# Mutations in an antibody Fv modelled against MmcQ

The target is the MmcQ protein from Gammaproteobacteria: MNTEQFFENIARQYGVSPDYPWKNTNACVFRHPNRKWFCVHMTVKNHQLGRAGDAEVDVVNVKARPETIGSLRSINGVLPAYHMNKEHWVSIVLQEIDTEILWQLVSDSHLLTA

The starting antibody Fv is: VH: QVQLVQSGAEVKKPGASVKVSCKAFGYTFTDHGMHWVRQAPGQGLEWVGWISSKSGRTNYAQKFQGRVTMTRDTSISTAYMELSRLRSDDTAVYYCARFNVTTNASDIWGQGTMVTVSS VL: DIQMTQSPSSVSASVGDRVTIACRASESVPRFLNWYQQRPGKAPQLLIYAADNLESGVPSRFSGSGSGTDFTLTINSLQPEDFATYYCQQELRLPSTFGGGTKLEIK

Computed backbone of the complex, before any changes:
């Protein structure tokens, strides 16, 4: 899944548009009506994720239950959280994740942050 | 033309296994997922499991756990479902259905494969 | 698992009638809700995805509504070819689950 598809689907499914709270960055957040954020999207380089090379990838950070973090990281495309608390968040690589797993994880974050 | 073509009807005895194939045409097989859904005569739709055509990761309904194996061969754009230790209540039409990642829906269904388990 | 409850289980109506079918999820599924039509002896066909988006080629007399837990399929001006069984399905979580179906009979 690419970023354009992700933005289209999150709007279709949750009725939300990206919010850009930081200037001079491509990072955006997706919020509940109460303004809590349940998802963060950013474009990063592989080496910023502890991976080889300078190729850009798109990551989606989602909140998860602390007891599930270890098992979630065994899923292809799920990494330790980038710029978020690693005990409560994971980073998902959009180009690598299976779409059904992506939406399950986004939905779990949406529930946890409600 | 986008379509899924399944293998032909099977008649099996209790305790046997069956392997149903589902060949994809007209789209990039690894771009979308695959559901397997069955329907016993006169009954509703029952989800059996899912396979990622891209990664091969699977998820099975609890009642089939330990009896079902889903695989795929990306070189021939084909998904497979194997059900072992067949019982008479496994008699059903088995469908493959493409999970479209753009719409989050099963937009293309195979024609169905009748599996009859009789003693 | 998310349970899907459809009502009614069957309905009989005349050509030209307006028919509504309800679907209720045991947990919120935002708009991850699809509707399928199955004619006798045929595979299911997608009618509506994401609660209210018509699949290509589906007549405009079909419409969907709802979000969260409560969803409705509406058929305006019922036609003879609409004789079928209708299923809702949630696609948020695995296992993906179907409603029990609504059999539509035309008088």
């Amino acid at each position: 899944m690419n970023t354009e598809q992700f933005f289209e689907n999150i709007a279709r499914q949750y009725g939300v548009s990206p919010d850009y709270p930081w200037k001079n960055t491509n990072a955006c957040v997706f919020r509940h009506p109460n303004r809590k954020w349940f998802c963060v999207h950013m474009t990063v380089k592989n080496h910023q994720l502890g991976r080889a090379g300078d190729a850009e990838v798109d990551v989606v950070n989602v909140k998860a239950r602390p007891e599930t973090i270890g098992s979630l990281r065994s899923i292809n495309g799920v990494l330790p959280a980038y710029h978020m608390n690693k005990e409560h968040w994971v980073s998902i690589v959009l180009q690598e994740i299976d779409t059904e797993i992506l939406w399950q994880l986004v939905s779990d974050s949406h529930l946890l942050t409600a | 033309q986008v379509q899924l073509v399944q293998s032909g009807a099977e008649v099996k005895k209790p305790g046997a296994s069956v392997k149903v194939s589902c060949k994809a045409f007209g789209y990039t097989f690894t771009d979308h997922g695959m559901h397997w859904v069955r329907q016993a005569p006169g009954q509703g739709l029952e989800w059996v499991g899912w396979i990622s055509s891209k990664s091969g990761r699977t998820n099975y309904a609890q009642k089939f756990q330990g009896r079902v194996t889903m695989t795929r061969d990306t070189s021939i754009s084909t998904a497979y479902m194997e059900l072992s230790r067949l019982r008479s209540d496994d008699t059903a039409v088995y469908y493959c259905a493409r999970f479209n990642v753009t719409t989050n829906a099963s937009d293309i269904w195979g024609q169905g494969t009748m599996v009859t388990v009789s003693s | 698992d998310i349970q899907m409850t459809q009502s009614p289980s069957s309905v009989s109506a005349s050509v030209g009638d307006r028919v509504t079918i309800a679907c209720r999820a045991s947990e919120s599924v935002p708009r991850f809700l699809n509707w399928y039509q199955q004619r006798p002896g045929k595979a299911p066909q997608l009618l509506i995805y994401a609660a209210d988006n018509l699949e290509s080629g589906v007549p405009s007399r079909f419409s969907g509504s709802g979000s969260g837990t409560d969803f409705t399929l509406t058929i305006n001006s019922l036609q003879p070819e609409d004789f079928a069984t209708y299923y809702c399905q949630q696609e948020l979580r695995l296992p993906s689950t179907f409603g029990g179906g609504t059999k539509l009979e035309i008088k």

The site is largely helical. One side comprises target N9, R12, Q13 and Y14 and the stretch from W103 to L111. The other is an acidic patch around target D98, T99 and E100. In the starting design, VL mostly faces the first side, while VH covers the acidic patch and reaches target N9 and R12 with CDR-H3.

Antibody residues are labelled VH or VL and numbered sequentially along each chain. All structures are models, and each gain, loss or retention of binding is computed rather than measured. Each design is made from and compared with the reference, the best design so far, which is initially the starting Fv.

## VL Y49V

VL Y49V scores far below the reference. The framework tyrosine makes only glancing contact with target R12, yet with valine the complex cannot be modelled reliably. So light a contact does not explain so large a loss.

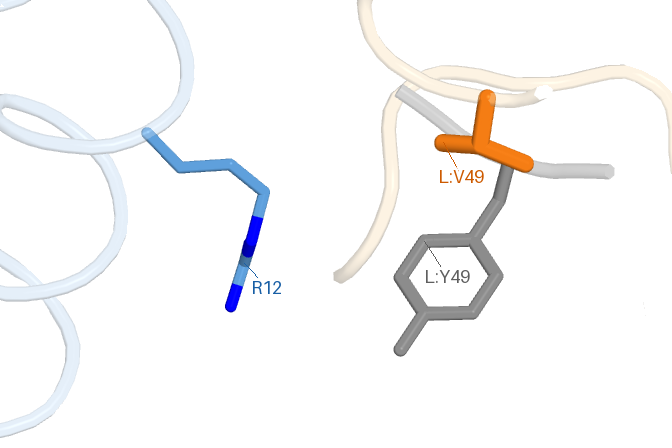
VL Y49V beside target R12, with the old side chain in gray, the new one in orange and target residues in blue. Each close-up shows one of several predicted models, with close polar atoms joined by dashes; some don't hold up in repeat predictions, and the text doesn't count them.

## VH N104L

With VH N104L, predicted affinity rises, and this design becomes the reference. The CDR-H3 asparagine hydrogen-bonds to target N9, whereas leucine rests against both N9 and W103. A compact, branched hydrocarbon probably fits beside the tryptophan ring well enough to outweigh the lost hydrogen bond.

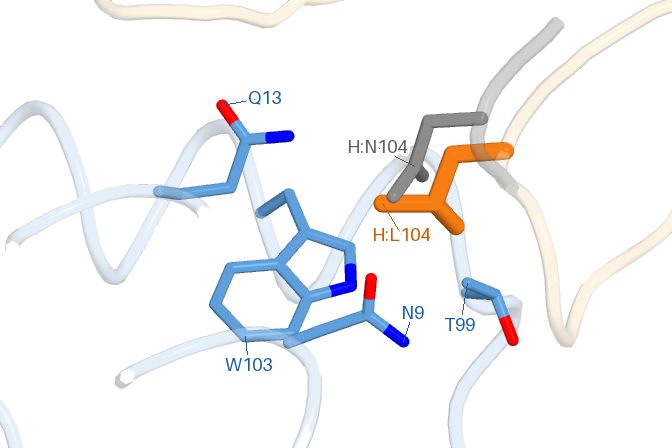
VH N104L with target N9, Q13, T99 and W103.

## VL R93G

VL R93G is predicted to be very harmful. The CDR-L3 arginine forms a salt bridge with target D108, and the glycine variant has no dependable placement on the target. Glycine removes the charge and the side chain's bulk and can loosen the loop, any of which might contribute.

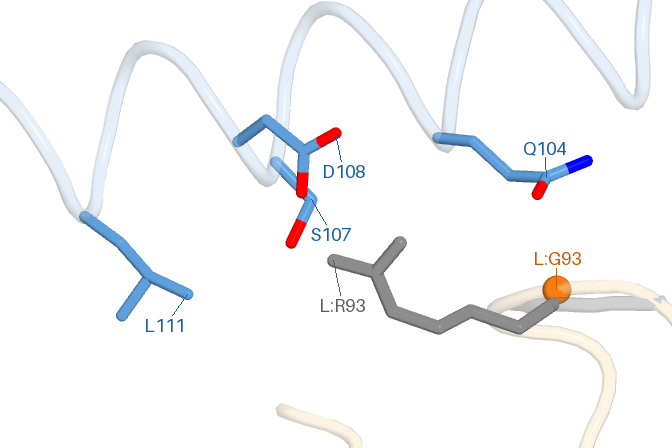
VL R93G laid onto the reference pose, with target Q104, S107, D108 and L111.

## VH S55E + VL R93K

The pair VH S55E + VL R93K scores far below the reference and yields no trustworthy model of the complex. In the reference, VH S55 in CDR-H2 hydrogen-bonds to target D98, and VL R93 pairs with target D108. Glutamate would bring a negative charge toward D98, while lysine keeps arginine's charge but changes its reach and geometry. The loss cannot be assigned to either mutation alone.

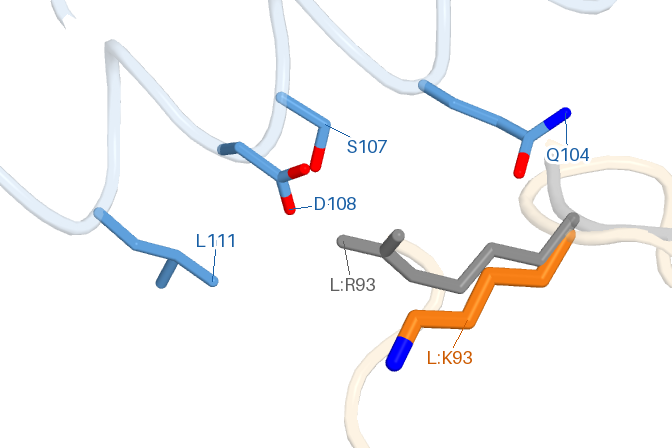
VL R93K laid onto the reference pose, near target Q104, S107, D108 and L111.

## VH S55L

Predicted affinity falls sharply with VH S55L. Leucine cannot reproduce the serine's hydrogen bond to target D98, and the binding mode becomes uncertain. Together with the glutamate design, this suggests that the position needs a small hydrogen-bond donor next to the carboxylate.

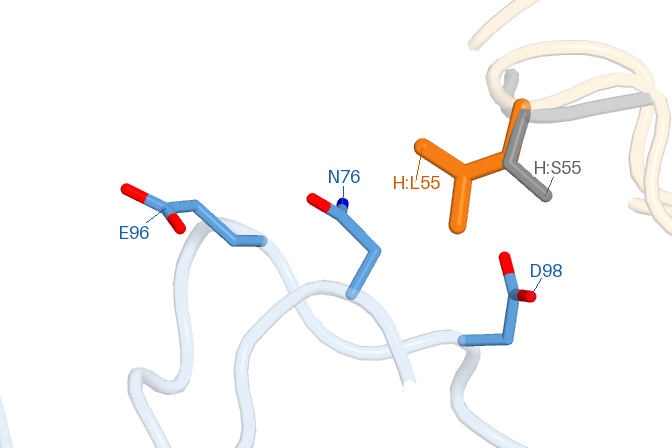
VH S55L superposed on the reference pose, with target N76, E96 and D98.

## VH L104M

VH L104M is computed to be strongly unfavorable. Leucine lies against target N9 and W103, but methionine gives no reliable complex to compare. Both side chains are nonpolar and similar in size, so leucine's branched, less flexible shape may matter more than hydrophobicity alone.

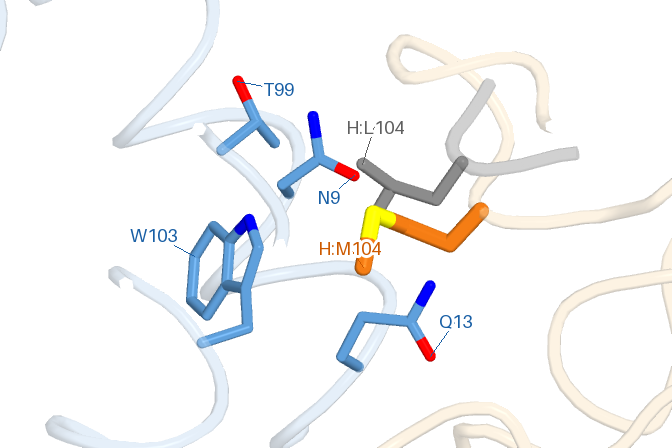
VH L104M with target N9, Q13, T99 and W103.

## VL R31W

The VL R31W design is expected to be a much weaker binder. The CDR-L1 arginine lies along target Q13 and shares a backbone hydrogen bond with it. With tryptophan, the Fv cannot be placed with confidence. A broad, rigid ring may be unable to follow the surface as the slender arginine does.

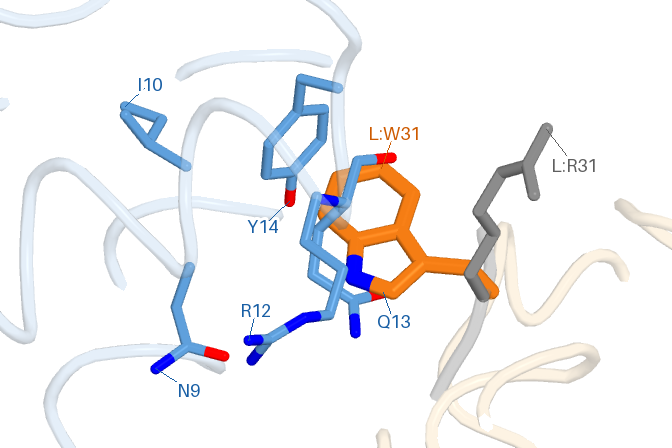
VL R31W laid onto the reference pose, with target N9, I10, R12, Q13 and Y14.

## VL Y49R

VL Y49R scores far below the reference. Where tyrosine grazes target R12, the new arginine puts a second positive charge nearby, making repulsion a plausible cause. Elsewhere, VH W50 loses contact with target D98, VH L104 gains contact with target Q13, and the hydrogen bond from VL R31 to Q13 now joins their two backbones.

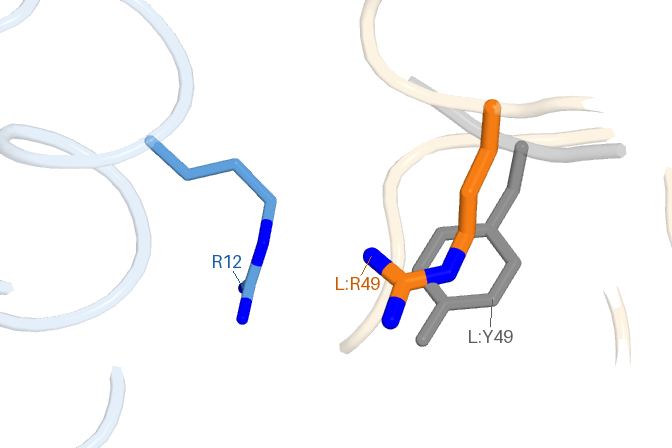
VL Y49R beside target R12.

## VH V101D

VH V101D is predicted to be helpful and joins VH N104L in the reference. The CDR-H3 valine sits against target T99, and aspartate keeps that contact while adding a hydrogen bond to it. Threonine offers polar as well as nonpolar surface, which probably suits a short hydrogen-bond acceptor despite the acidic residues on either side.

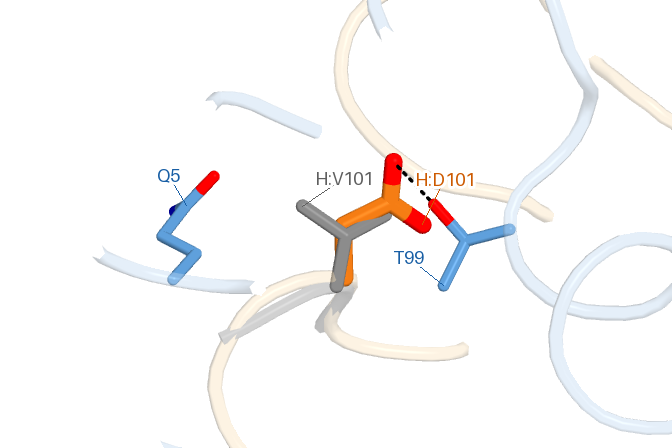
VH V101D with target Q5 and T99.

## VL R31Q

With VL R31Q, predicted affinity falls steeply. Glutamine retains the backbone hydrogen bond with target Q13, but loses both the arginine's close fit against Q13 and its hydrogen bond to the backbone of target R12. VH R57 also loses contact with target I101. Since neither tryptophan nor glutamine substitutes, arginine's combination of length, flexibility and a charged donor tip appears important.

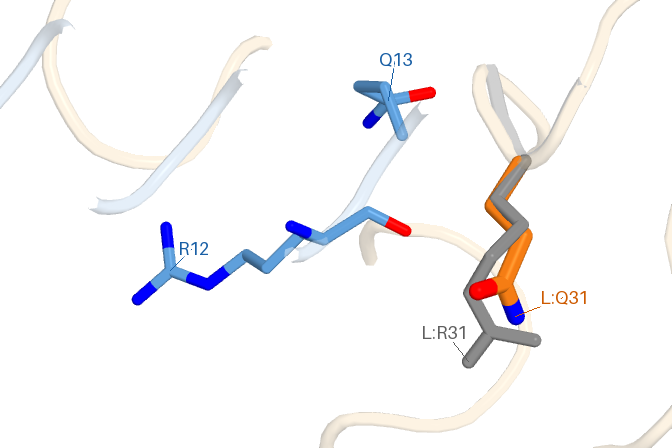
VL R31Q with target R12 and Q13.

## VH S106W + VL L92Y

The combination VH S106W + VL L92Y scores above the reference, and both mutations are carried forward. VH position 106, in CDR-H3, makes no consistent target contact as either serine or tryptophan. In CDR-L3, VL L92 touches only target S107, whereas tyrosine spreads across Y14, S107 and H110. It also forms a backbone hydrogen bond with S107 and hydrogen-bonds to H110 and the backbone of target L111.

Elsewhere, VH R57 gains contact with target I75, and VH L104 with target Q13. The VL R31 bond to Q13 becomes backbone-to-backbone, while VL F32 loses its hydrogen bond to Q13 and VH T102 its bond to target Q5. The tyrosine's wider footprint is a possible explanation, but this design does not separate it from an indirect effect of the tryptophan.

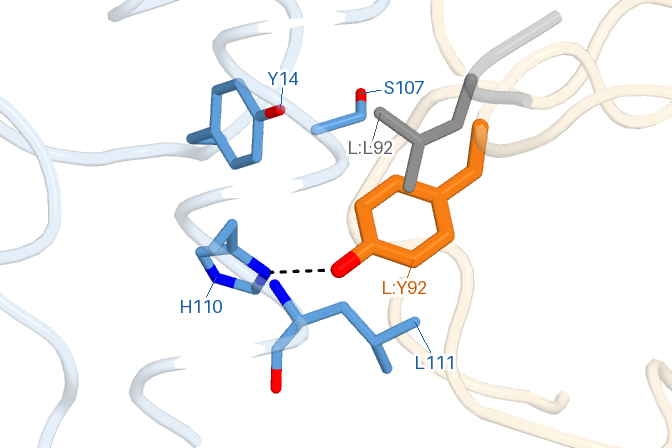
VL L92Y, with the old binder laid onto the new pose, among target Y14, S107, H110 and L111.

## VL A50F

VL A50F is computed to be highly unfavorable. The CDR-L2 alanine abuts target R12. Phenylalanine touches both R12 and Q13, while VH L104 loses its own contact with Q13. The ring may crowd this part of the helix and disturb the neighboring fit, so an added contact need not be an advantage.

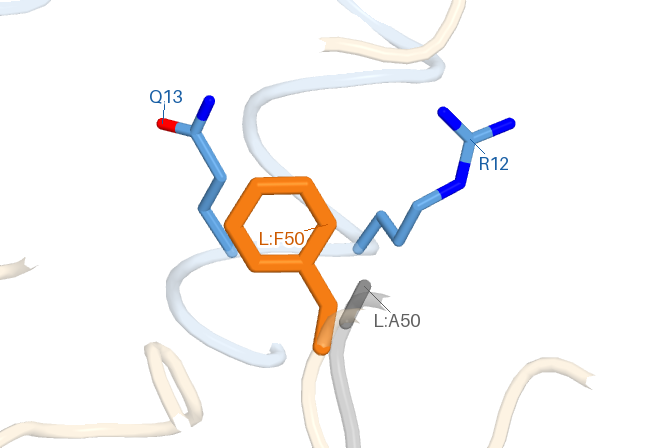
VL A50F with target R12 and Q13.

## VH M34V + VH S52E

The design carrying VH M34V + VH S52E is expected to be a far weaker binder, and its orientation on the target is unresolved. VH M34 in CDR-H1 has no stable target contact, whereas VH S52 in CDR-H2 hydrogen-bonds to target D98. Glutamate could repel that aspartate, although a structural effect of the valine cannot be excluded.

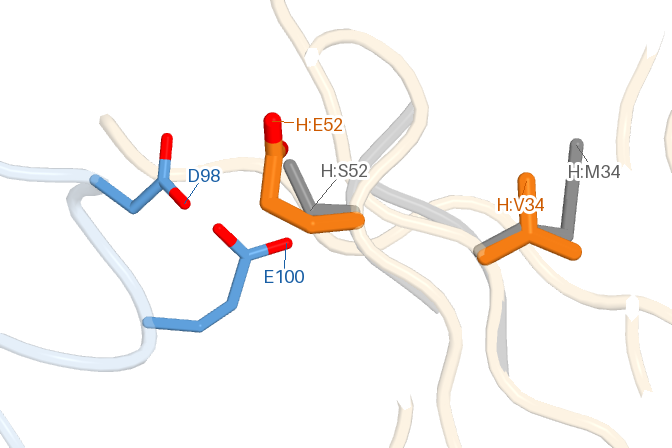
VH M34V + VH S52E laid onto the reference pose, with target D98 and E100.

## VH L104Y

VH L104Y is predicted to be very harmful. Leucine nestles among target N9, Q13 and W103, but with tyrosine the Fv shifts, and the new residue instead touches and hydrogen-bonds to target N46. VH W50 and VH R57 both lose target I101, and VH D101 loses its hydrogen bond to target T99. The long, polar-tipped ring probably does not fit the space that leucine occupies.

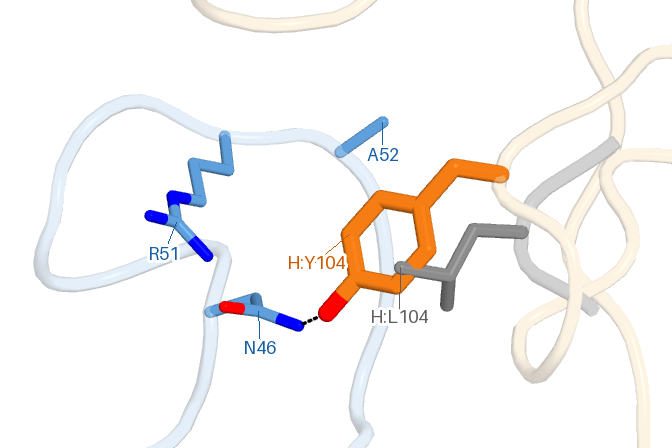
VH L104Y, with the old binder laid onto the new pose, near target N46, R51 and A52.

## VH L104F

VH L104F scores below the reference, though less severely than the tyrosine design. Phenylalanine keeps the contacts with target N9, Q13 and W103, but its surroundings rearrange. The backbone hydrogen bond of VH T102 moves from target N9 to R12, VH D101 gains one with N9, and VL R93 regains a salt bridge to target D108 that the reference lacks. Meanwhile, VH W50 loses target I101 and VL Y49 loses target R12. The larger side chain seems to be accommodated at a cost to the surrounding fit.

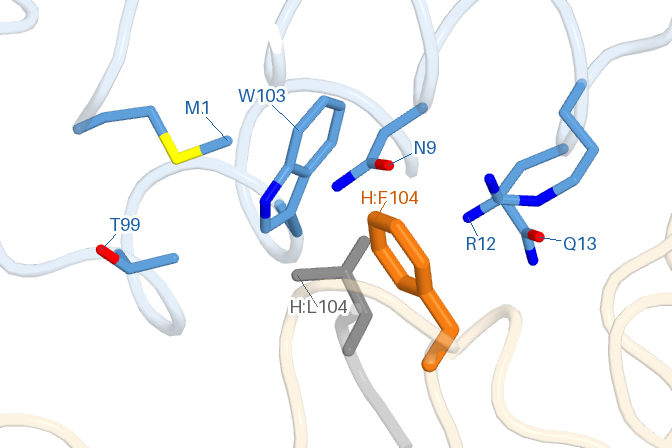
VH L104F with target M1, N9, R12, Q13, T99 and W103.

## VL Y49Q + VL Y92L

Predicted affinity is about unchanged with VL Y49Q + VL Y92L, and the reference is retained. VL Y49 leans on target R12, while glutamine only brushes R12 and Q13. Leucine at VL 92 keeps the contact and backbone hydrogen bond with target S107 but gives up Y14, H110 and L111. VL R93 also loses L111, whereas VH T102 gains contact with target Q5 and VL L94 with target E100.

The mutations may offset each other, or both may matter little. Either way, neither tyrosine appears indispensable in this background, and the earlier gain cannot safely be credited to VL L92Y alone.

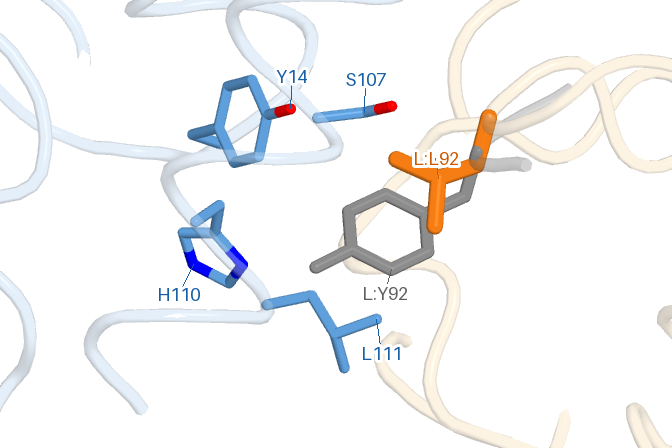
VL Y92L with target Y14, S107, H110 and L111.

## VL Y92F

VL Y92F is predicted to be harmless, scoring about level with the reference without replacing it. Phenylalanine preserves the contacts with target Y14, S107 and H110 and the backbone hydrogen bond with S107. The hydrogen bonds to target H110 and L111 disappear with the hydroxyl, which suggests that they add little net stability.

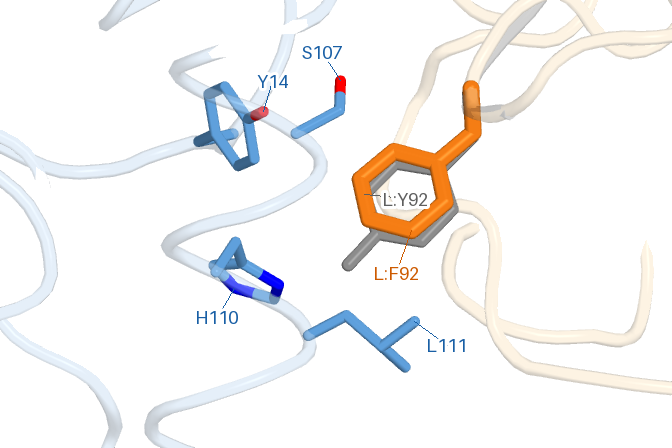
VL Y92F with target Y14, S107, H110 and L111.

## VH N104L + VH V101D + VH S106W + VL L92Y

The best design overall carries these four mutations, scores far above the starting Fv and has a confidently modelled interface.

Its sequence is: VH: QVQLVQSGAEVKKPGASVKVSCKAFGYTFTDHGMHWVRQAPGQGLEWVGWISSKSGRTNYAQKFQGRVTMTRDTSISTAYMELSRLRSDDTAVYYCARFNDTTLAWDIWGQGTMVTVSS VL: DIQMTQSPSSVSASVGDRVTIACRASESVPRFLNWYQQRPGKAPQLLIYAADNLESGVPSRFSGSGSGTDFTLTINSLQPEDFATYYCQQEYRLPSTFGGGTKLEIK

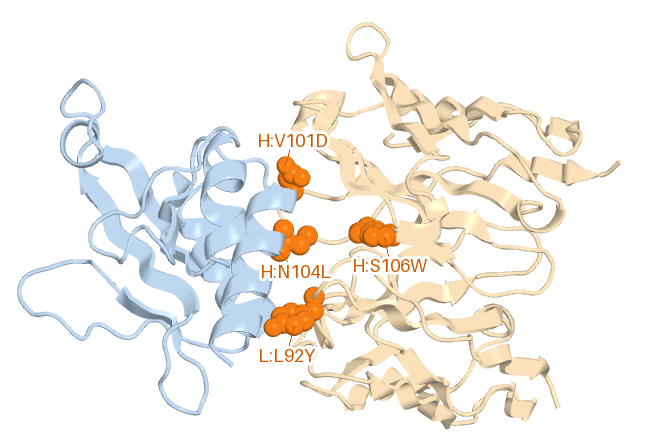
The whole final complex, with MmcQ in pale blue, the Fv in pale orange and side chains that differ from the start as orange spheres.

## What MmcQ wants from a binder

At the acidic patch, the predictions favor small hydrogen-bond donors, with VH S52 and VH S55 facing target D98, and a short acceptor, VH D101, at target T99. Beside them, the rings of VH W50 and VH F99 cover target T99 to I101, although no design tests these two positions. Between target N9, Q13 and W103, leucine is the preferred side chain at VH 104, ahead of asparagine, methionine, phenylalanine and tyrosine.

Along target R12 and Q13, the predictions favor a long arginine at VL 31 and a small alanine at VL 50. Arginine is also worth keeping at VL 93, although in the final model it lies against target L111 and lacks the salt bridge. VL 92 is more tolerant: tyrosine and phenylalanine serve about equally against target Y14, S107 and H110, and leucine scores similarly alongside VL Q49. VH W106 accompanies a gain, but its own contribution is unresolved.

The computed outcomes argue against leucine at VH 55, a bulky ring at VL 31 or VL 50, glutamine at VL 31, glycine at VL 93, and valine or a positive charge at VL 49. Glutamate facing target D98 also looks unfavorable, though that evidence comes only from paired mutations.